# Mutating an antibody Fv against a DUF427 domain-containing protein

The target was a DUF427 domain-containing protein: MKASWNGVVVAESDDTVLVEGNHYFPESALKREYFTFSNHKTMCPWKGQATYLSLLINGELNADAAWTYVDPKPEAEQIRGRVAFWKGVKVTE

The starting Fv, numbered sequentially along each chain, was: VH: QVQLVQSGAEVKKPGASVKVSCKAFGYTFTDYDIHWVRQAPGQGLEWVGWIYPGDGDTNYAQKFQGRVTMTRDTSISTAYMELSRLRSDDTAVYYCARTKENFVSIAIWGQGTMVTVSS VL: DIQMTQSPSSVSASVGDRVTIACRASESIYHDLNWYQQRPGKAPQLLIYAAMLLDSGVPSRFSGSGSGTDFTLTINSLQPEDFATYYCQQEDWYSRTFGGGTKLEIK

Modelled complex:
Amino acid sequence: MKASWNGVVVAESDDTVLVEGNHYFPESALKREYFTFSNHKTMCPWKGQATYLSLLINGELNADAAWTYVDPKPEAEQIRGRVAFWKGVKVTE
Amino acid sequence: QVQLVQSGAEVKKPGASVKVSCKAFGYTFTDYDIHWVRQAPGQGLEWVGWIYPGDGDTNYAQKFQGRVTMTRDTSISTAYMELSRLRSDDTAVYYCARTKENFVSIAIWGQGTMVTVSS
Amino acid sequence: DIQMTQSPSSVSASVGDRVTIACRASESIYHDLNWYQQRPGKAPQLLIYAAMLLDSGVPSRFSGSGSGTDFTLTINSLQPEDFATYYCQQEDWYSRTFGGGTKLEIK
């Protein structure tokens, strides 16, 4: 699986977990030079609190383009620390 | 227009506790982490911890574990930092600060609260 | 814990000079580094975030560079208001670490 934005591959892994239609990449698969931390948070009733990352590529920002559950509820343990994408990030094989 | 206003200076004896308040204005209080940073006279900046007012979650620097408690009251948009078992080397200016929009960078600072611990 | 080392601890310079301040992290922090200015008696102010991005209202004579472990703050054409103490600061999911600071004094 590859995650791409603005023609740049920002994550790549053969070890993704599919939950609710989202591919969750291992943290080690991120090309961290393209990410910055976001202050945004949301709550999922069964997964727990999501925290967000933004993409910052050549000065262009895609705010909150990725999310993760760093301390998920027990039902979501399989995605602990994994990263999923939205907001125009293309996830392909 | 975004502003953090802190409580006034405090003088305490060793072994006491201090509770510093930080009232937020001009934004949705529950949307941003509040950090606490202190500075002893003539010294550098030292991060104490953060609280997320949305759910009350906290994280403290290892040095302050067991002595610091951060809380908030969302009804009055106010964050608190309580430091217990005070020592003379806790004498410092204590700042609260909010993160920048879309980033976790500490950006908006309160005016600081001087806490003096002396016998 | 990540250690942040600033150098020099102080520097003397004249108005109009170009000044550089270095910051080193004990392990890679990618670009997760902020720079702060603190004038005497004032709260710190954010200058640069994400190693290289200027905060709103910061003059273009300030610039940040570096990634990984080695970072630089540069002030071109130093102005009287730039005499202050400068801190680098690392961030991650849970914690923050400040450098020891660099005091910039008028020569």
């Amino acid at each position: 699986m590859k995650a791409s934005w603005n023609g740049v591959v920002v994550a790549e892994s053969d070890d993704t977990v599919l939950v609710e239609g989202n591919h969750y990449f291992p943290e080690s698969a991120l090309k961290r030079e393209y990410f910055t931390f976001s202050n945004h948070k949301t709550m999922c009733p069964w997964k727990g609190q999501a925290t967000y990352l933004s993409l910052l590529i050549n000065g262009e920002l895609n705010a909150d383009a990725a999310w993760t559950y760093v301390d998920p509820k027990p039902e979501a343990e399989q995605i602990r620390g994994r990263v999923a994408f939205w907001k125009g990030v293309k996830v392909t094989e | 227009q975004v502003q953090l206003v802190q409580s006034g200076a405090e003088v305490k004896k060793p072994g006491a506790s201090v509770k510093v308040s930080c009232k937020a204005f001009g934004y949705t209080f529950t949307d941003y982490d509040i950090h606490w940073v202190r500075q002893a006279p003539g010294q550098g900046l030292e991060w104490v911890g953060w609280i997320y007012p949305g759910d009350g979650d906290t994280n403290y620097a290892q040095k302050f574990q067991g002595r610091v408690t951060m809380t908030r009251d969302t009804s009055i948009s106010t964050a608190y930092m309580e430091l217990s078992r005070l020592r003379s080397d806790d004498t410092a200016v204590y700042y609260c600060a909010r993160t920048k929009e879309n980033f976790v960078s500490i950006a908006i600072w309160g005016q600081g609260t001087m806490v003096t611990v002396s016998s | 814990d990540i250690q942040m080392t600033q150098s020099p601890s102080s520097v003397s310079a004249s108005v109009g000079d170009r000044v550089t301040i270095a910051c080193r992290a004990s392990e890679s922090i990618y670009h997760d580094l902020n720079w702060y200015q603190q004038r005497p008696g004032k709260a710190p102010q954010l200058l640069i975030y994400a190693a290289m991005l200027l905060d709103s209202g910061v003059p273009s004579r300030f610039s940040g560079s570096g990634s990984g472990t080695d970072f630089t703050l540069t002030i071109n054409s130093l102005q009287p208001e730039d005499f202050a103490t400068y801190y680098c600061q690392q961030e991650d999911w849970y914690s923050r670490t400040f450098g020891g600071g660099t005091k910039l004094e008028i020569k």

All structures and outcomes here were predicted rather than measured, and real binding may differ.

## Round 1: heavy Y32H

The binder with heavy Y32H was predicted to bind about as avidly as the starting design. The tyrosine in CDR-H1 had rested against target N39, and histidine hydrogen-bonded to it instead. That was apparently an even trade, so the start remained the running best.

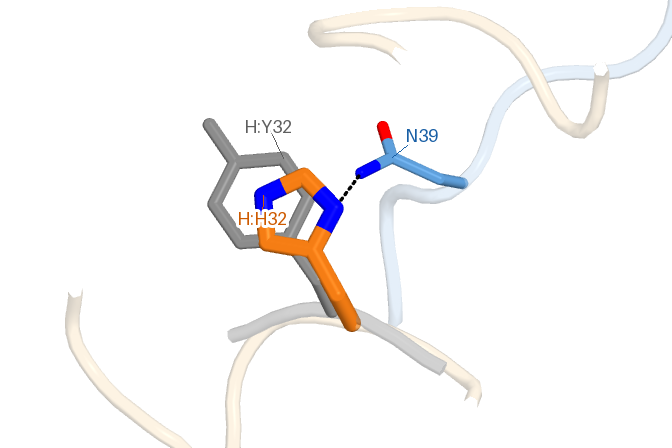
Heavy Y32H beside target N39, with the old side chain gray, the new one orange and the target blue. In every panel, a dashed line is a polar contact in that particular model; some don't hold up in repeat predictions, and the text doesn't count them.

## Round 2: heavy N102R and V104A, light Y94P

With heavy N102R, heavy V104A and light Y94P included, the binder was expected to fall far short of the running best. In CDR-H3, N102 had made a backbone hydrogen bond to target N39, and V104 had packed against target F37, S38 and N39. Y94 in CDR-L3 had only grazed target V70.

The variant could not be placed reliably on the target, which left the cause uncertain. It was dropped.

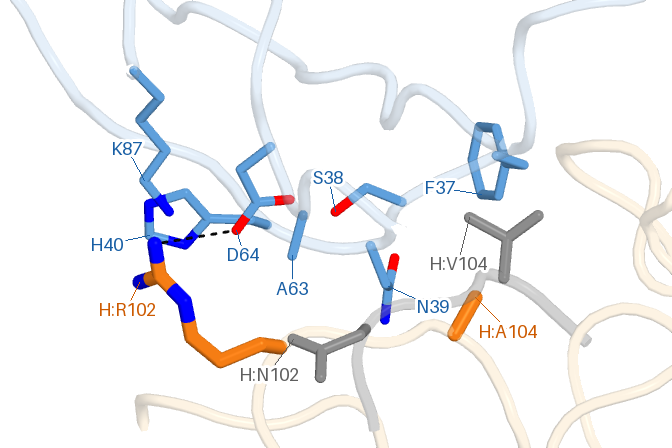
Heavy N102R and V104A near target F37, S38, N39 and A63.

## Round 3: light D32N

The predicted verdict on light D32N was improved binding. This CDR-L1 aspartate had formed a salt bridge with target R32 while lying against target F37. Asparagine gave up the bridge and kept the packing. Meanwhile, light W93 gained hydrogen bonds to the backbone of target S38 and Y52, along with contact with target V70.

A neutral amide may be cheaper to shield from water beside an aromatic ring than a carboxylate, even at the price of a salt bridge. This became the running best.

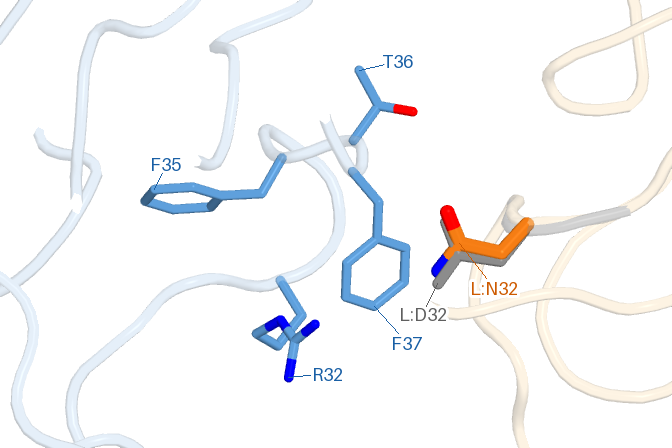
Light D32N among target R32, F35, T36 and F37.

## Round 4: heavy T99E and N102G, light S95T

The call for heavy T99E, heavy N102G and light S95T was that modelled binding went up. In CDR-H3, T99 had hardly reached target N39, whereas the longer glutamate hydrogen-bonded to it. Heavy N102, which by now lay against target A63, became a glycine whose backbone bonded to target N39, as did the backbones of heavy K100 and F103. Light position 95 made no lasting contact either way.

Light Y30 also picked up target E33, while heavy D33 lost its salt bridge to target K41, and heavy F103 and V104 left target T36 and S38, respectively. Glycine's flexibility may have helped the loop close around target N39, though no mutation could be credited alone. All three were carried forward.

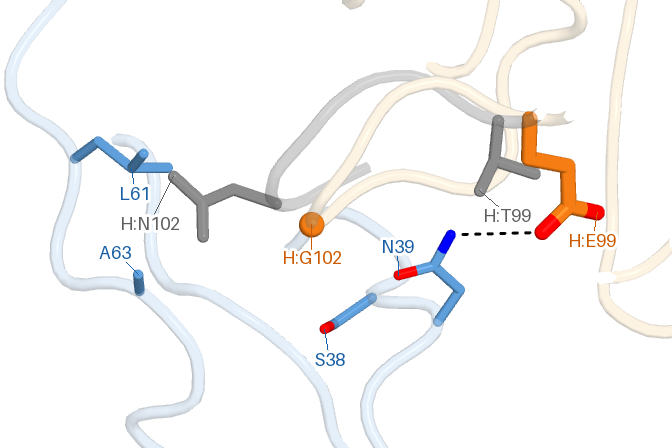
Heavy N102G and T99E with target S38, N39, L61 and A63.

## Round 5: heavy Y32F and F103N, light Y30H

The computed outcome of heavy Y32F, heavy F103N and light Y30H was a large loss of binding. Heavy F32 sat more closely against target N39, and light H30 kept the tyrosine's contacts with target R32 and E33. Heavy N103 retained the backbone bond to target N39 but exchanged packing against target L61 for a hydrogen bond to the backbone of target F37.

Light L53 gained target L61, but light H31 lost target F35 and light W93 lost target L53. Removing the hydrophobic ring from CDR-H3 was a plausible but unisolated cause. None of the mutations was kept.

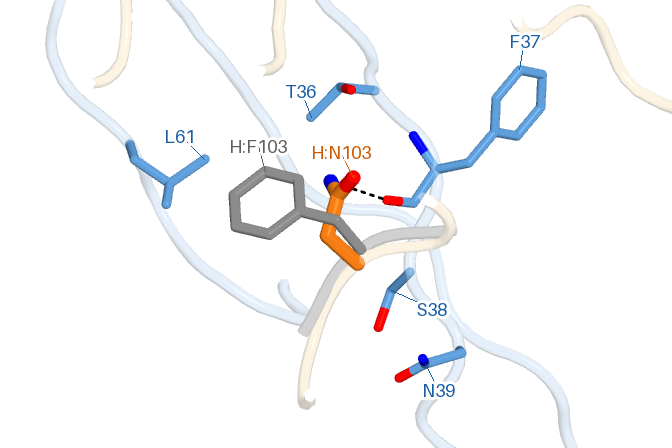
Heavy F103N with target T36, F37, S38, N39 and L61.

## Round 6: heavy G102M, light Y30E and W93T

When heavy G102M, light Y30E and light W93T were applied, predicted binding went down sharply. Previously, heavy G102 had bonded to target N39, light Y30 had covered target R32 and E33, and light W93 had spanned target F37, T51 and L53.

No trustworthy arrangement of the new complex emerged. Losing aromatic surface and loop flexibility could each have contributed, and the running best stood.

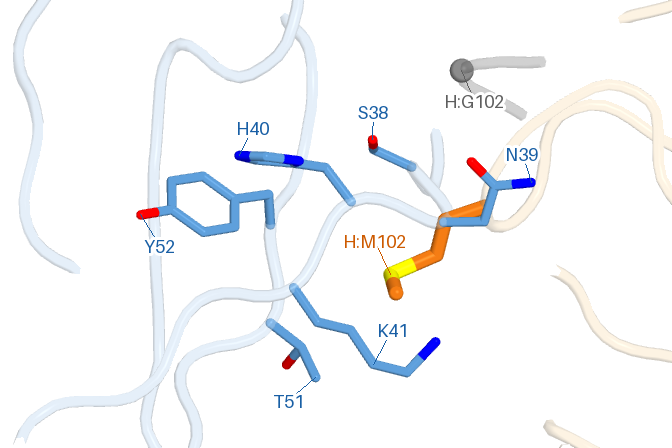
Heavy G102M laid onto the earlier design's pose, near target S38, N39, H40 and K41.

## Round 7: heavy K100L and G102S, light N32E

The binder with heavy K100L, heavy G102S and light N32E was expected to bind less avidly than the running best. Both heavy positions kept their backbone bonds to target N39, and S102 added one to target S38. Light E32 still touched target F37, and now bonded to its backbone and to target T36.

Heavy F103 regained target T36, but light H31 lost target F35 and light M52 lost target L56. The new hydrogen bonds may not have repaid the cost of returning a charge to light position 32. The set was discarded.

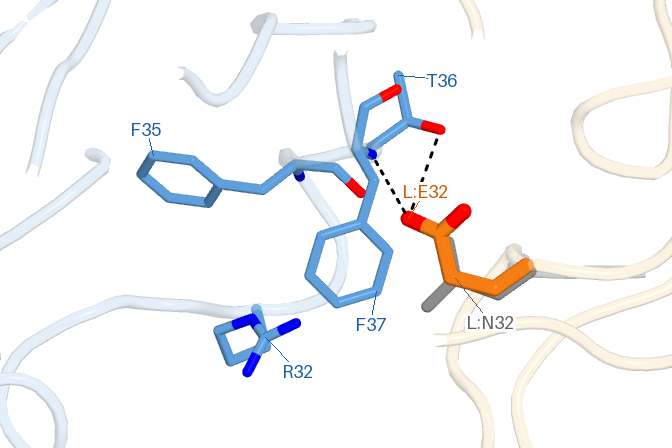
Light N32E beside target R32, F35, T36 and F37.

## Round 8: heavy S105T, light H31N

With heavy S105T and light H31N included, the binder was predicted to outbind the running best. Heavy position 105, in CDR-H3, had no stable target contact before or after. In CDR-L1, H31 had bonded to the backbone of target E33 and F35 and packed against target F35 and T36, while the smaller asparagine merely brushed that surface.

The contacts did not explain the gain. Both mutations joined the running best.

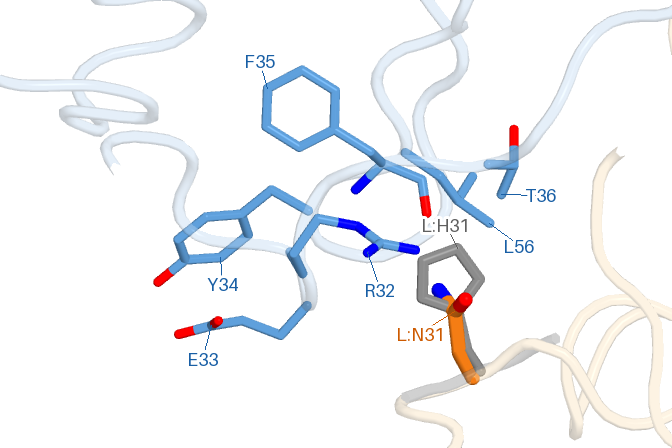
Light H31N near target E33, F35, T36 and L56.

## Round 9: heavy V104W

The verdict on heavy V104W was greatly reduced binding in the prediction. Tryptophan kept valine's contacts with target F37 and N39 and added a hydrogen bond to the backbone of target S38. Contacts with target F35 and T36 also appeared elsewhere.

However, light D92 came away from target F37, and light W93 from target T51 and L53. The bulky ring probably fitted at the expense of CDR-L3. Valine stayed.

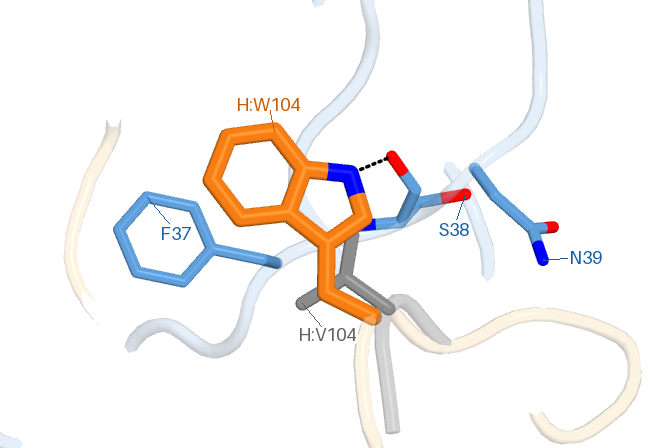
Heavy V104W against target F37, S38 and N39.

## Round 10: light I29V, M52I and E91S

For light I29V, M52I and E91S, the computed call was essentially flat binding. In CDR-L2, M52 had skimmed target G59, and isoleucine settled against target L56. Light position 29 still had no steady partner, and light position 91 remained at the edge of target F37.

Gains elsewhere at target F35 and T36 seemed to offset lost packing at target F37, N39 and L53. The running best was unchanged.

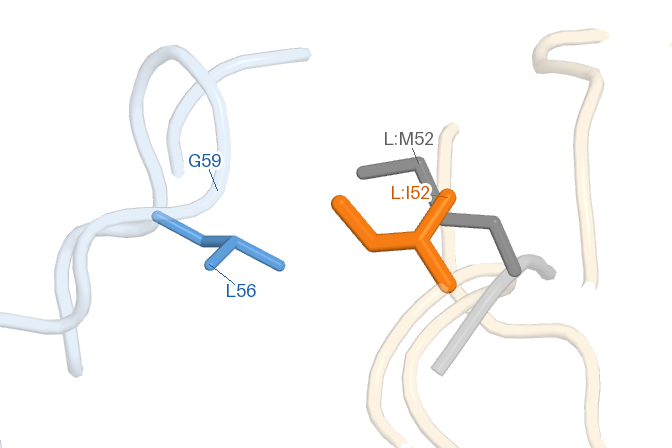
Light M52I with target L56 and G59.

## Round 11: heavy E99S

The outcome of heavy E99S was a steep loss in predicted binding. Serine still hydrogen-bonded to target N39, but neighbouring heavy K100 lost its backbone bond to that residue. New packing by heavy F103 on target T36 and light W93 on target V70 did not compensate.

Glutamate's reach or charge may have held CDR-H3 in a shape that short hydroxyl side chains supported less well. It was retained.

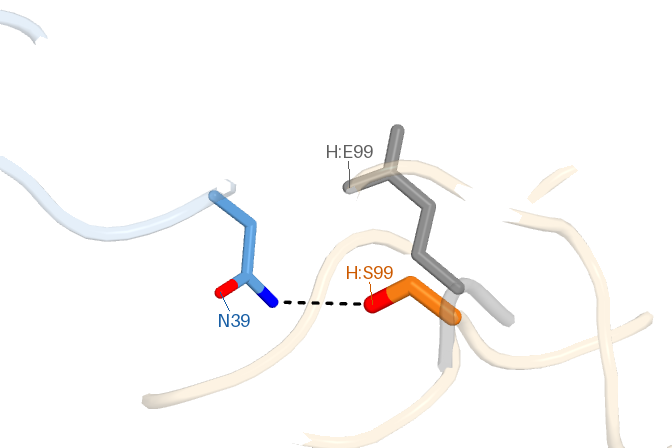
Heavy E99S beside target N39.

## Round 12: light I29V and E91S

When light I29V and E91S were applied, modelled binding stayed about level. The CDR-L1 position again made no consistent contact, and serine in CDR-L3 only grazed target F37, as glutamate had. Heavy F103 gained target T36, while light D92 and W93 lost target F37 and L53, respectively. Both mutations seemed tolerable at these peripheral sites, but neither was adopted.

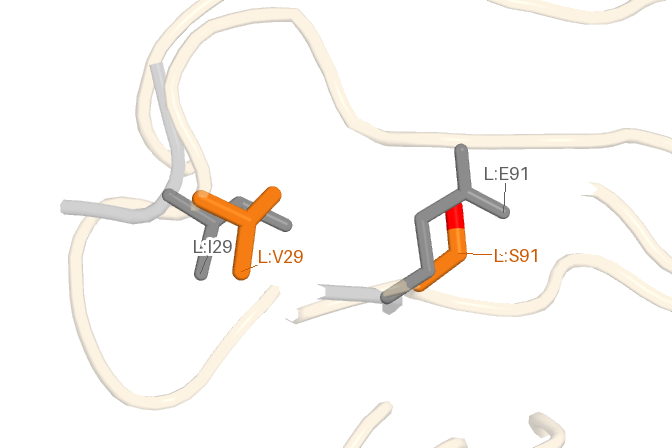
Light E91S and I29V, with no target residue close enough to draw.

## Round 13: light M52I and E91S

The binder with light M52I and E91S was expected to bind roughly as avidly as the running best. Like their predecessors, the new side chains only brushed target G59 and F37, respectively. The surrounding shifts repeated those of round 12, plus a bond from light N31 to the backbone of target F35. These positions appeared to carry little load, and the pair was set aside.

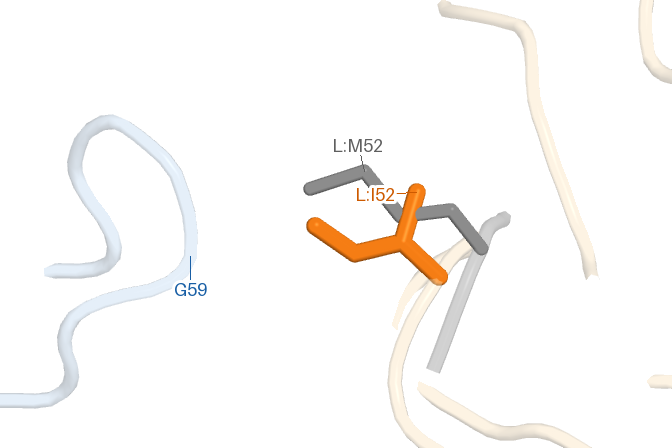
Light M52I near target G59.

## Round 14: heavy V104A, light N32D and M52I

With heavy V104A, light N32D and light M52I included, the binder was predicted to trail the running best by a wide margin. Alanine scarcely reached target F37 and N39, where valine had packed. Light D32 restored the salt bridge to target R32 and stayed against target F37, while light I52 found no steady contact. Light Y30 lost target E33, although contacts with target F35 and T36 returned.

Since light M52I had been tolerated in other combinations, the thinner packing and restored charge were the likelier causes. Nothing was carried forward.

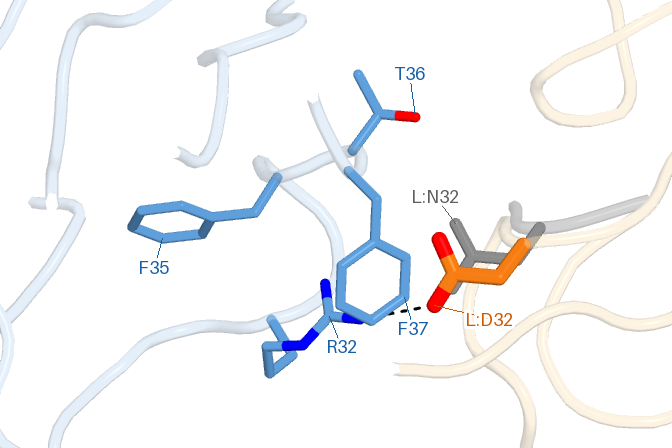
Light N32D among target R32, F35, T36 and F37.

## Round 15: light N32E

The computed verdict on light N32E alone was reduced binding. Glutamate lay against target F37 as asparagine had, but light D92 lost its contact with that ring, while heavy Y32 gained target N39. Both acidic residues had now fared worse than asparagine in direct comparisons, suggesting that negative charge suited this site poorly. Asparagine stayed.

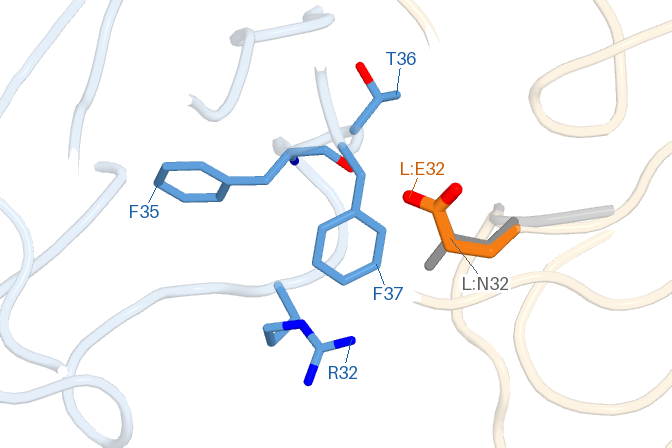
Light N32E with target R32, F35, T36 and F37.

## The final design and what the target wanted

The overall best was the round 8 design, predicted to bind far better than the start. It carried heavy T99E, N102G and S105T with light H31N, D32N and S95T: VH: QVQLVQSGAEVKKPGASVKVSCKAFGYTFTDYDIHWVRQAPGQGLEWVGWIYPGDGDTNYAQKFQGRVTMTRDTSISTAYMELSRLRSDDTAVYYCAREKEGFVTIAIWGQGTMVTVSS VL: DIQMTQSPSSVSASVGDRVTIACRASESIYNNLNWYQQRPGKAPQLLIYAAMLLDSGVPSRFSGSGSGTDFTLTINSLQPEDFATYYCQQEDWYTRTFGGGTKLEIK

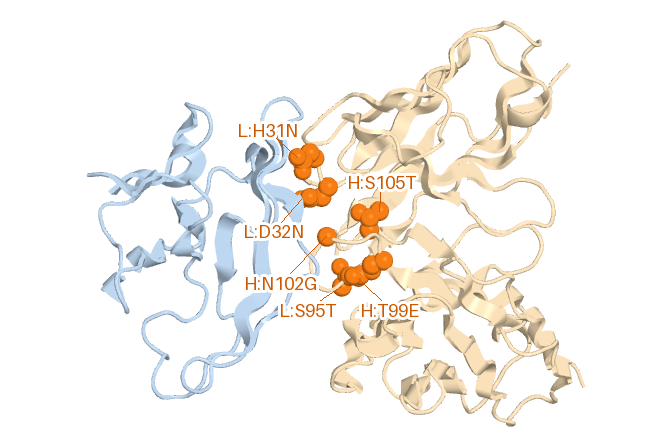
The final complex, with the target pale blue, the binder pale orange and side chains that differ from the start as orange spheres.

The predictions favored a CDR-H3 wrapped around target N39, with glutamate at heavy 99 and backbone hydrogen bonds from heavy K100, G102 and F103. They also favored close packing around target F37, supplied by a medium-sized hydrophobic valine at heavy 104, a neutral amide at light 32, and light D92 and W93.

Large aromatic side chains appeared to suit heavy 103, against target L61, and light 93, across target T51, L53 and T68, though each was only replaced alongside other mutations. Completing the final model, heavy D33 and Y52 met target K41, light Y30 covered target R32 and E33, and light L53 touched target L56.

The predictions argued against an acid at light 32, serine at heavy 99, and tryptophan or probably alanine at heavy 104. An added hydrogen bond or salt bridge was a poor guide on its own, since several variants gained one and still lost predicted binding.